A patch that mixes oily side chains with exposed charges poses a double problem: a binder must cover the nonpolar surface while leaving each polar group either a partner or access to water. The site studied here, on a DUF448 domain-containing protein from Actinomycetota, is such a patch, and the binder is a nanobody.

Target sequence: MDRPARIDFLAVIPVRTCIGCRRPAAKPDLVRLVWDTAAGAVRVDRRQVLPGRGCYLHPGCGAAVVKRRAVGRALRRVVDGEQVATLLAAEGLT

Starting nanobody: QVQLAESGGGLVQAGGSLRLSCAASGRDFSILPMGWFRQAPGKERDFVAGITWLSGITYYADSVKGRFTITRDNYKNTLYLQMDSLKPEDTAVYYCKGNFYDLDNKKTEDVWGQGTLVTVSS

Predicted structure:
Amino acid sequence: MDRPARIDFLAVIPVRTCIGCRRPAAKPDLVRLVWDTAAGAVRVDRRQVLPGRGCYLHPGCGAAVVKRRAVGRALRRVVDGEQVATLLAAEGLT
Amino acid sequence: QVQLAESGGGLVQAGGSLRLSCAASGRDFSILPMGWFRQAPGKERDFVAGITWLSGITYYADSVKGRFTITRDNYKNTLYLQMDSLKPEDTAVYYCKGNFYDLDNKKTEDVWGQGTLVTVSS
């Protein structure tokens, strides 16, 4: 007779949706973007520790994210689309 | 629907090694995290090891750290558990579990394998 797991640590790994392709992935498999209020710009949060509203993308979905203008919508902010495109390219996410 | 098929269980003497495999099959799915659980007679099912599918970030129960290694093959959709330095207390039915995204229905689902018995004799 099967018993359910006492604590299912696998199920507690958070899942987030990529803003580029709209598919889910484990949160650690995604790259987080946040608004950096001090700089007035979008920032890559590779350790996923920075405060504030964030959004997530697959490392290879940067082109789709730029084309869809997804960062501003996800962060609920007006963002400079060219600055975002330059940032994502420089970080190897396109 | 995704199906999981475990293999590699058996009888082994203490100090020995086994390698478990879990093949995921189905239509139009992507793999989220996967892992191994085990259930000894009369006990609850316990977490053993887990892995995130894209980056391969691993997690281990304290009781198996340094002895067990979880890996995956992205091309074969197969999860592995290398078990070294086996002890009698590792005797259990080992279950593969995965979380999957169904591309057609756009829903996630949890799937368990049927289990494979590992017996470690002293």

Residues are numbered sequentially along each chain, not by an antibody scheme. All structures and binding outcomes here are computed predictions, with no measured affinities behind them.

The target offers nonpolar F9 and L10 on a helix, I13 in a loop, and V15, P24, A25 and A26 on strands. Its charges include R6, D8 and R23, as well as D29, which sits in a helix beside P28. Each step makes substitutions in the working design, the best nanobody so far, and is judged against it.

## Step 1: L32A and L54I

In the binder, L32 of CDR1 rests on target P24 and A25, while L54 of CDR2 lies against target D29 and hydrogen-bonds to it through the backbone. For the L32A/L54I variant, binding probably persists about unchanged. A32 keeps only A25, and I54 retains the hold on D29. The pose shifts and binder P33 reaches target F9 and V15, which may compensate. Neither substitution is kept.

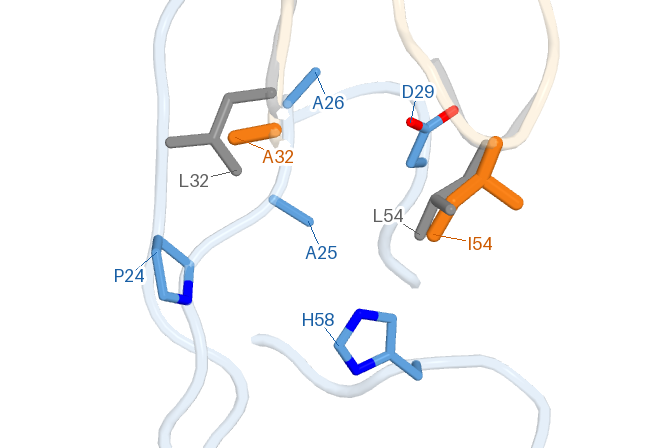
L32A and L54I near target P24, A25 and D29, with old side chains in gray, new ones in orange and target residues in blue. Here and below, any dashes link polar atoms that lie close in one sampled model; a bond that most other predictions lack is treated as absent in the text.

## Step 2: L54I and S55A

L54I now accompanies S55A, which removes a CDR2 hydroxyl that hydrogen-bonds to target D29. The predicted consequence is that binding holds. Both positions keep their backbone bonds to D29, and A55 packs against it, suggesting that the hydroxyl is dispensable. The working design stays.

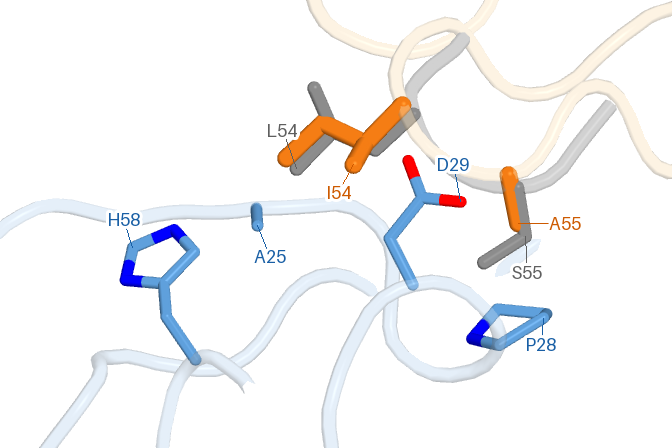
L54I and S55A beside target P28 and D29.

## Step 3: G35T, K97Q and Y101F

Binder G35 grazes target L10. In CDR3, K97 lies on L10 and forms a salt bridge with target D8, and Y101 covers target P24. G35T, K97Q and Y101F together appear detrimental to predicted binding and are dropped. F101 still covers P24, but the pose shifts and neither T35 nor Q97 makes steady contact. Losing the charge pair is a plausible cause, though untested alone.

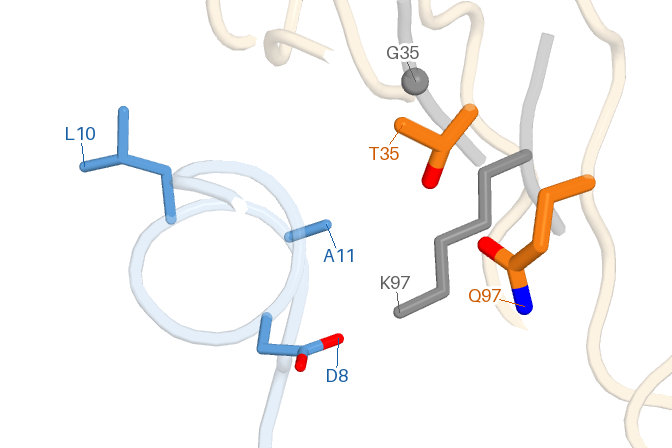
K97Q and G35T near target D8 and L10.

## Step 4: T52L and K97R

T52, in the binder's CDR2, sits against target A26 and P28 and hydrogen-bonds to D29; K97 pairs with target D8. For the T52L/K97R variant, binding probably deteriorates sharply, and it is discarded. No reliable pose emerges. Leucine cannot supply threonine's hydrogen bond, and arginine is bulkier than lysine, so either could be responsible.

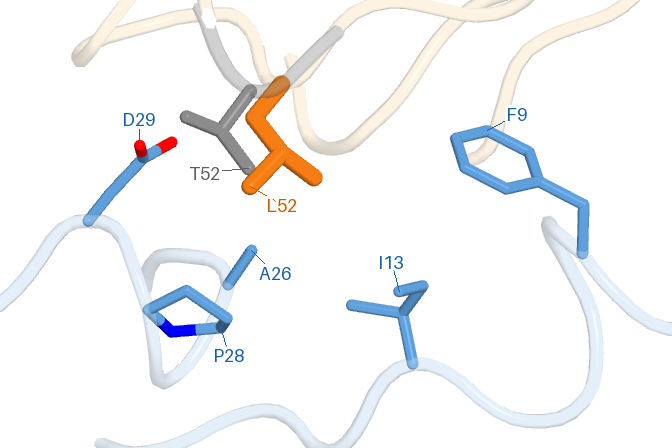
T52L among target A26, P28 and D29.

## Step 5: L54H and Y59F

Binder L54 lies against target D29, and Y59, also in CDR2, rests on target I13. With L54H and Y59F, the prediction is that binding worsens greatly. The complex cannot be modelled with confidence, so contacts offer no explanation. Both substitutions are dropped.

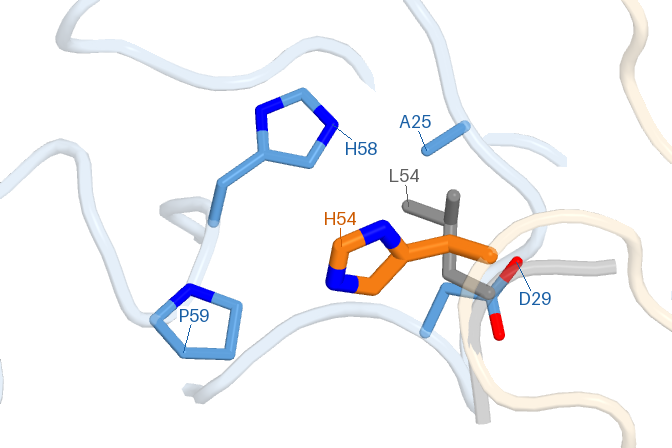
L54H near target D29 and H58.

## Step 6: S30E and S55A

S30, in the binder's CDR1, has no steady target contact, whereas S55 bonds to target D29 through both hydroxyl and backbone. S30E with S55A appears beneficial to predicted binding, and the pair enters the working design. E30 forms a salt bridge with target R23, while A55 keeps the backbone bond. Since S55A brings no gain alongside L54I in step 2, the new charge pair is the likelier contributor, although it is not isolated.

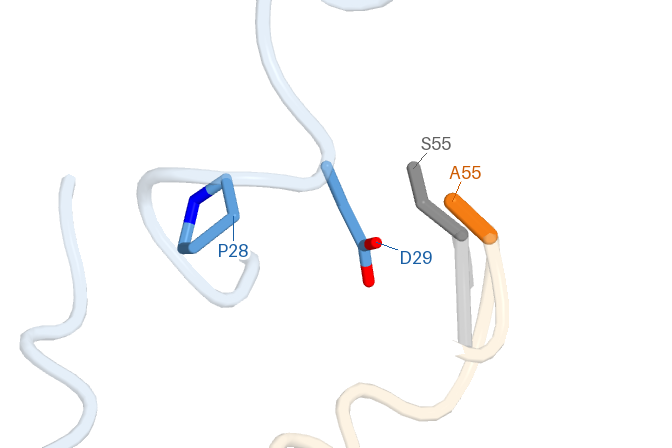
S55A beside target P28 and D29.

## Step 7: L54I and T108S

Binder L54 still meets target D29, and T108 of CDR3 now rests on target P24. For the L54I/T108S variant, binding probably deteriorates, so it is set aside. I54 preserves its contacts, but S108 loses P24, and binder F37 leaves target F9. Given the earlier tolerance of L54I, threonine's missing methyl group is a reasonable suspect.

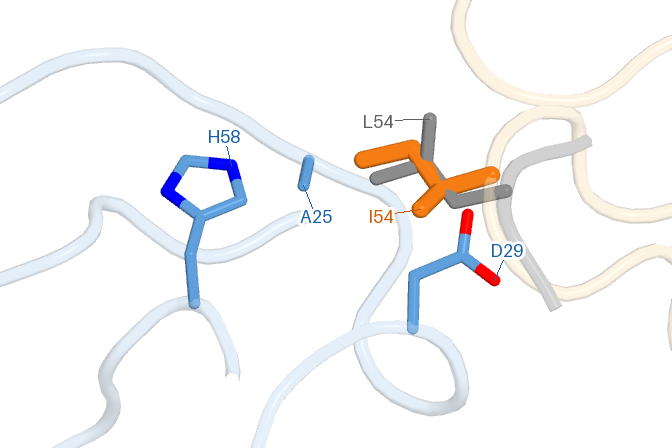
L54I near target A25, D29 and H58.

## Step 8: L32F, P33S and N99V

Binder L32 covers target V15 and P24; its neighbour P33 meets F9, I13, V15 and A26; and N99 of CDR3 touches L10. With L32F, P33S and N99V, binding is predicted to worsen greatly, and none is kept. F32 adds A25, but S33 retains only I13, and V99 merely brushes V15. A small polar residue at 33 may leave this nonpolar patch poorly covered, though the other changes could contribute.

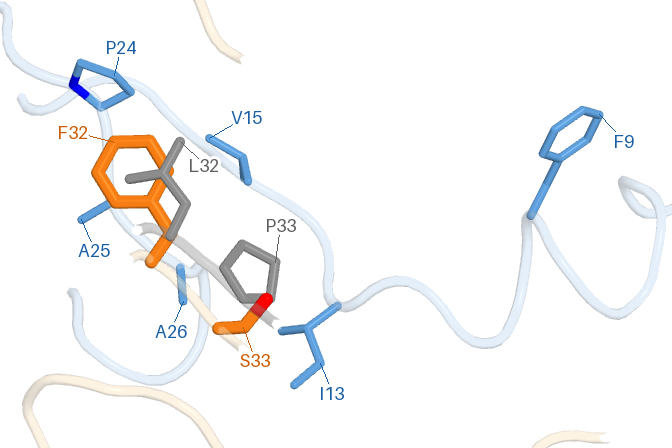
L32F and P33S facing target I13, V15, P24 and A26.

## Step 9: T52N, Y101P and L103I

Binder T52 bonds to target D29, while in CDR3, Y101 lies on target R23 and P24, and L103 on R23. T52N, Y101P and L103I together appear highly detrimental to predicted binding and are discarded. There is no dependable pose to inspect. Asparagine may not reproduce threonine's fit, and proline may distort CDR3.

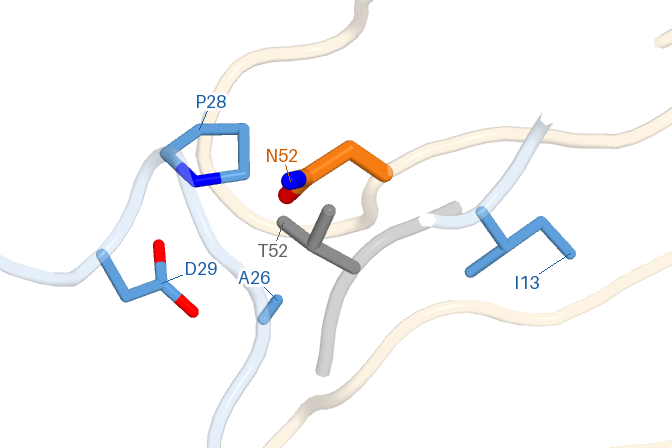
T52N near target A26, P28 and D29.

## Step 10: P33L

Binder P33 faces the nonpolar patch of target F9, I13, V15 and A26. For the P33L variant, binding probably improves, and the substitution is carried forward. L33 packs against L10, I13 and A26, and binder F37 moves from F9 to L10. Leucine's longer, flexible side chain seems to fit this patch better than proline's ring, and no other substitution shares the credit.

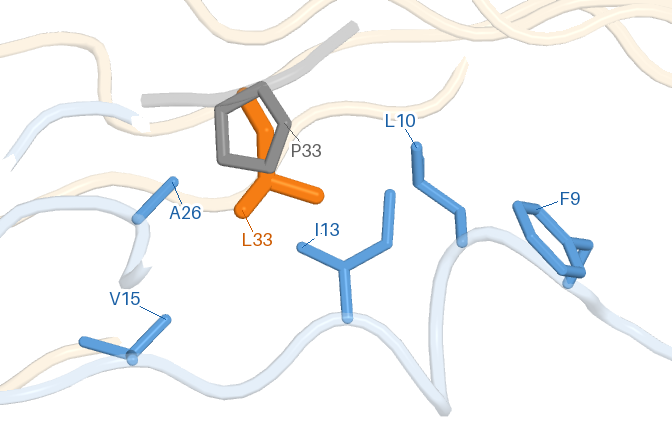
P33L among target F9, L10, I13, V15 and A26.

## Step 11: L33T, G56N and Y59R

The binder's new L33 covers target L10, I13 and A26, G56 of CDR2 skims target D29, and Y59 rests on I13. With L33T, G56N and Y59R, the predicted result is much weaker binding. T33 keeps only I13, R59 scarcely reaches it, and N56 stays marginal. Putting polar groups in place of nonpolar cover around I13 is a likely cost. The working design stays.

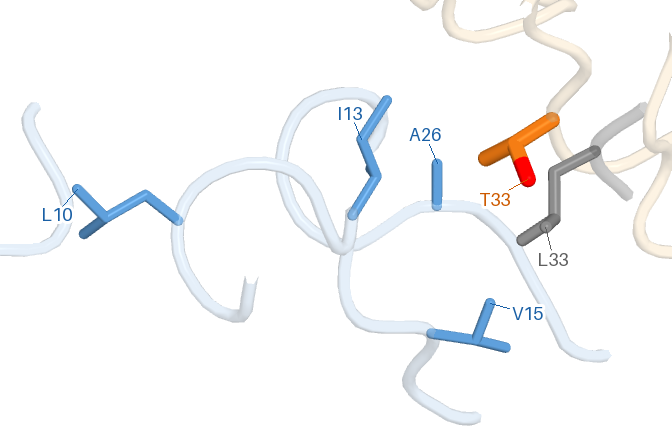
L33T facing target L10, I13 and A26.

## Step 12: A55I

Binder A55 engages target D29 through its backbone. A55I appears inconsequential for predicted binding and is not adopted. I55 keeps the hydrogen bond and adds packing against D29. With serine, alanine and isoleucine all accommodated, the backbone seems to do the work here.

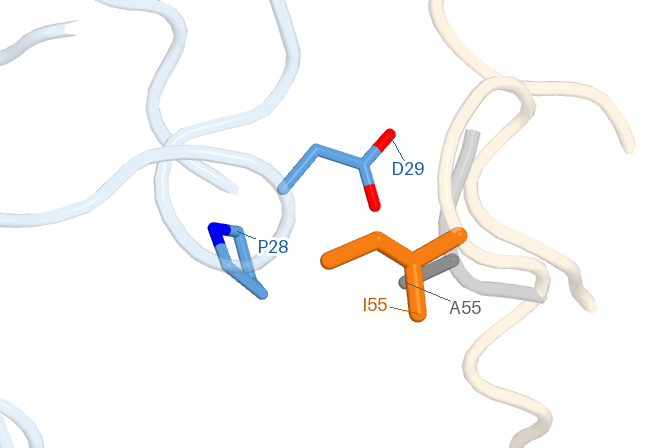
A55I beside target P28 and D29.

## Step 13: G35P and Y59F

Binder G35 lightly touches target L10, and Y59 lies on target I13. For the G35P/Y59F variant, binding probably deteriorates, and both substitutions are dropped. F59 keeps I13, but P35 has no steady contact, and target D8 loses both binder F37 and its salt bridge with K97. Proline may disturb the strand and its neighbours, although the lost tyrosine hydroxyl cannot be excluded.

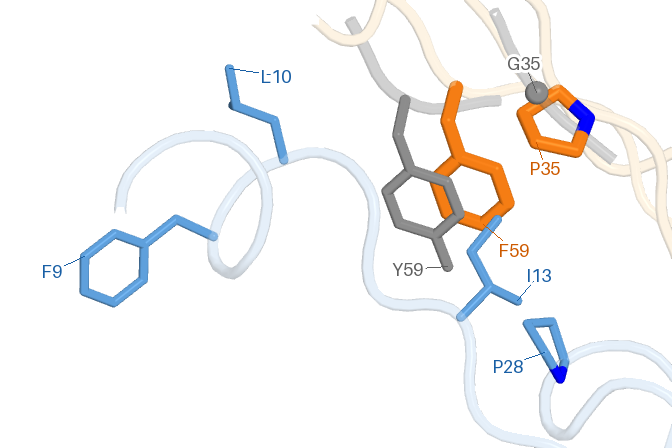
Y59F and G35P near target F9, L10 and I13.

## Step 14: L32E

Binder L32 lies across target V15 and P24. The computed consequence of L32E is that binding worsens greatly, so leucine stays. The pose shifts, E32 only grazes target R23, P24, A25 and D29, and binder F37 and K97 leave target L10. A carboxylate is costly to remove from water, and here it apparently gives up nonpolar packing without winning a salt bridge to R23.

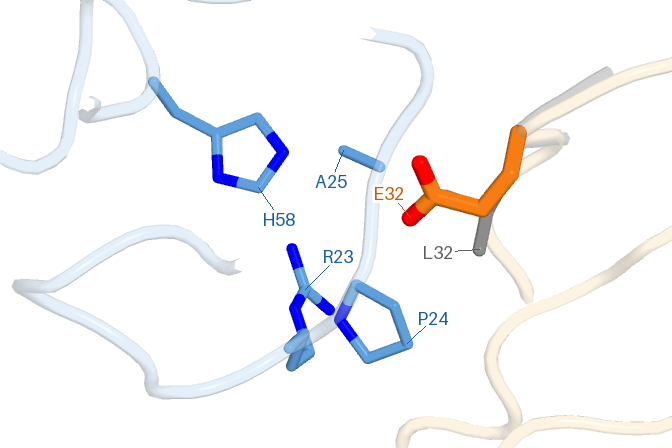
L32E near target R23, P24 and A25, with the old binder laid onto the new pose.

## Step 15: I57V and N99L

I57, in the binder's CDR2, rests on target P28, and N99 now only brushes target V15. I57V with N99L appears neutral for predicted binding, and neither is kept. Valine still reaches P28, and L99 remains peripheral, so little is apparently gained or lost, although binder L33 leaves target A26.

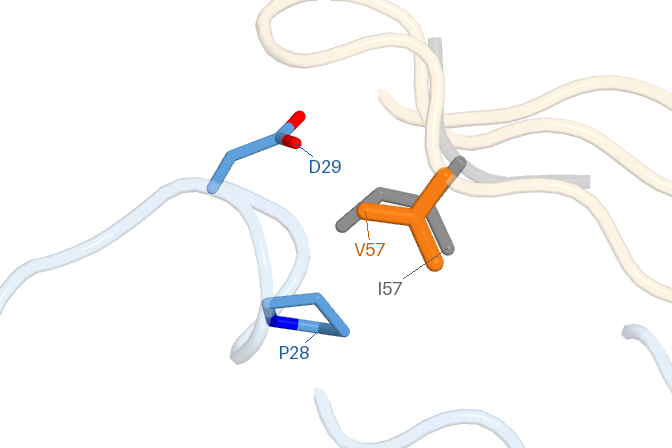
I57V beside target P28 and D29.

## Step 16: M34L, T52V and Y101F

Binder M34 grazes target L10, T52 meets A26, P28 and D29, and Y101 covers P24. For the M34L/T52V/Y101F variant, binding probably deteriorates sharply, and it is discarded. L34 brushes F9 and F101 keeps P24, but V52 retains only P28, which binder I57 loses. Valine has threonine's shape without its hydroxyl, which points to the lost D29 bond, though it does not act alone here.

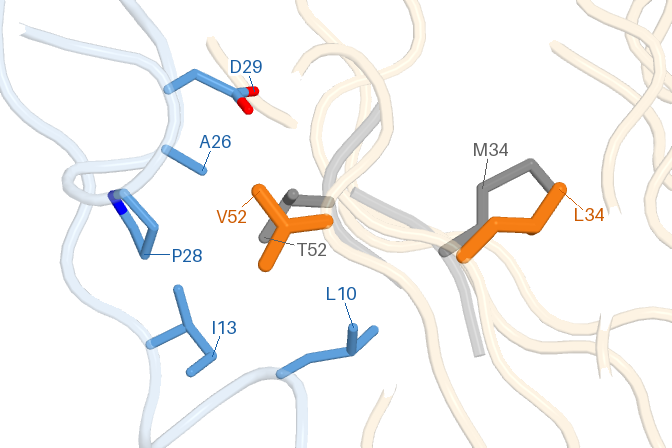
T52V and M34L near target L10, A26, P28 and D29.

## Step 17: D28N, G56P and E109Y

Binder D28 in CDR1 and E109 in CDR3 make no steady target contact, and G56 only skims target D29. With D28N, G56P and E109Y, binding is predicted to improve, and all three enter the working design. The contacts do not explain this: the new residues remain just as detached, and binder K97 loses its packing on target L10. Proline might stiffen CDR2, or shedding two negative charges might help.

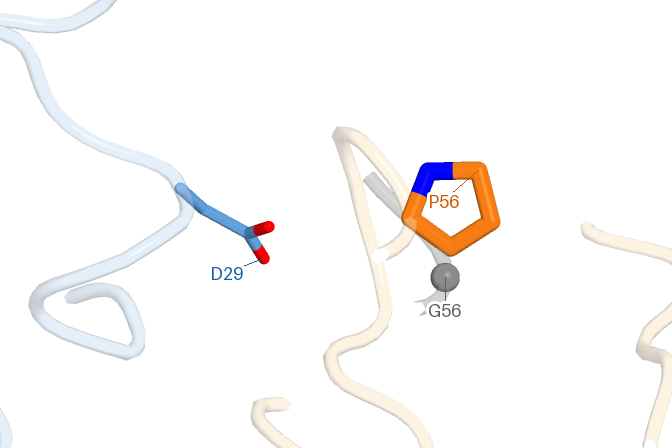
G56P beside target D29.

## Step 18: M34V, L54K and L103Q

Binder M34 brushes target L10, L54 lies against target D29, and L103 against target R23. M34V, L54K and L103Q together appear detrimental to predicted binding and are dropped. V34 remains marginal, and K54 keeps leucine's contacts without forming a salt bridge. Q103 hardly reaches R23, so lost packing there may contribute.

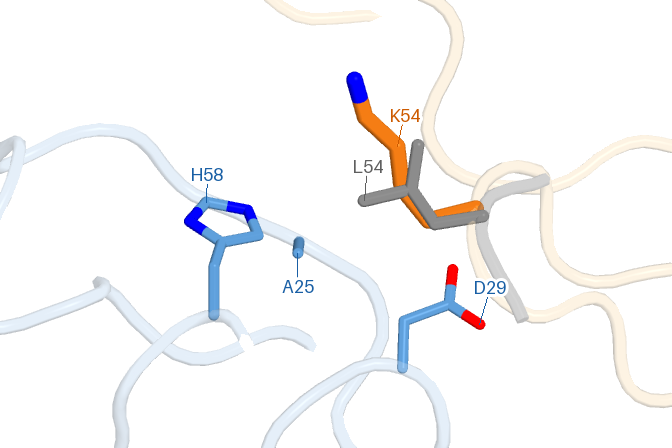
L54K near target A25, D29 and H58.

## Step 19: L32F and L54A

Binder L32 covers target V15 and P24, and L54 meets target D29. For the L32F/L54A variant, binding probably deteriorates sharply, and neither substitution is kept. F32 trades P24 for A25, while A54 holds on to D29. Binder T52 leaves target P28, and binder D46 loses its salt bridge with target R6. The larger ring may unsettle the fit, but shortening residue 54 could also matter.

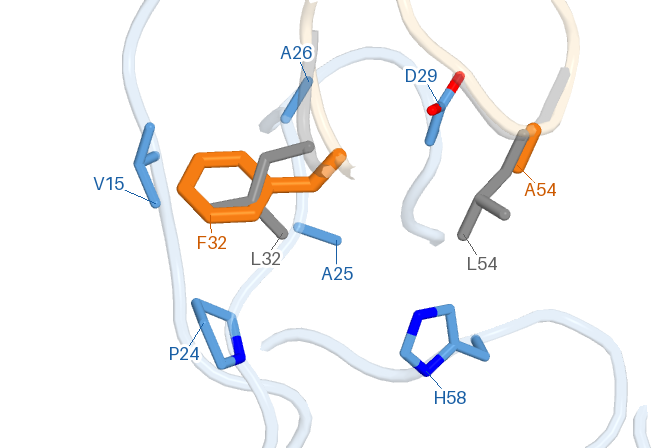
L32F and L54A near target V15, P24, A25 and D29.

## What the target asks of a binder

The best design is that of step 17, carrying D28N, S30E, P33L, S55A, G56P and E109Y. Its interface is confidently modelled, and it is predicted to bind far better than the starting nanobody.

Final nanobody: QVQLAESGGGLVQAGGSLRLSCAASGRNFEILLMGWFRQAPGKERDFVAGITWLAPITYYADSVKGRFTITRDNYKNTLYLQMDSLKPEDTAVYYCKGNFYDLDNKKTYDVWGQGTLVTVSS

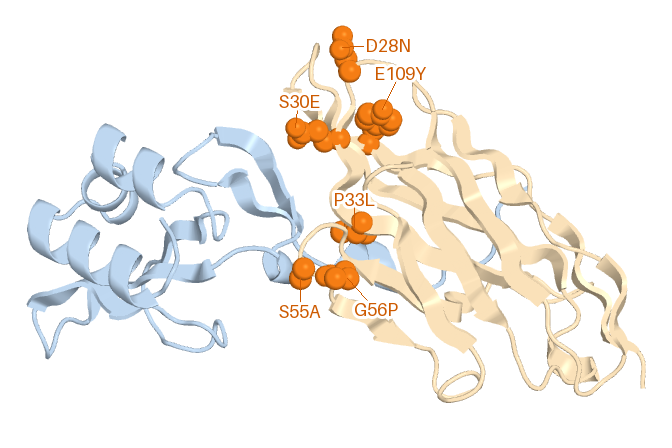
The whole final complex, with the target in pale blue, the binder in pale orange and side chains that differ from the start as orange spheres.

The predictions favor nonpolar cover at the centre. Leucine at binder 33 suits target L10 and I13, and leucine at 32 suits V15 and P24. Around them, binder F37, F47 and Y59 cover the target's F9, L10 and I13 patch, and Y101 and L103 rest on target P24 and R23.

Target D29 appears to want hydrogen bonds from the side chain of binder T52 and the backbone of residues 53 to 55. Position 55 tolerates varied side chains, 54 accepts leucine or isoleucine, and isoleucine or valine at 57 serves for target P28. The favored design also matches charges, pairing binder E30 with target R23, K97 with D8, and framework E44 and D46 with R6.

The clearest thing to avoid is glutamate at 32. On weaker evidence, from combined substitutions, the predictions also disfavor phenylalanine at 32, small polar residues at 33, and replacing binder G35, T52, Y59, K97, Y101 or L103.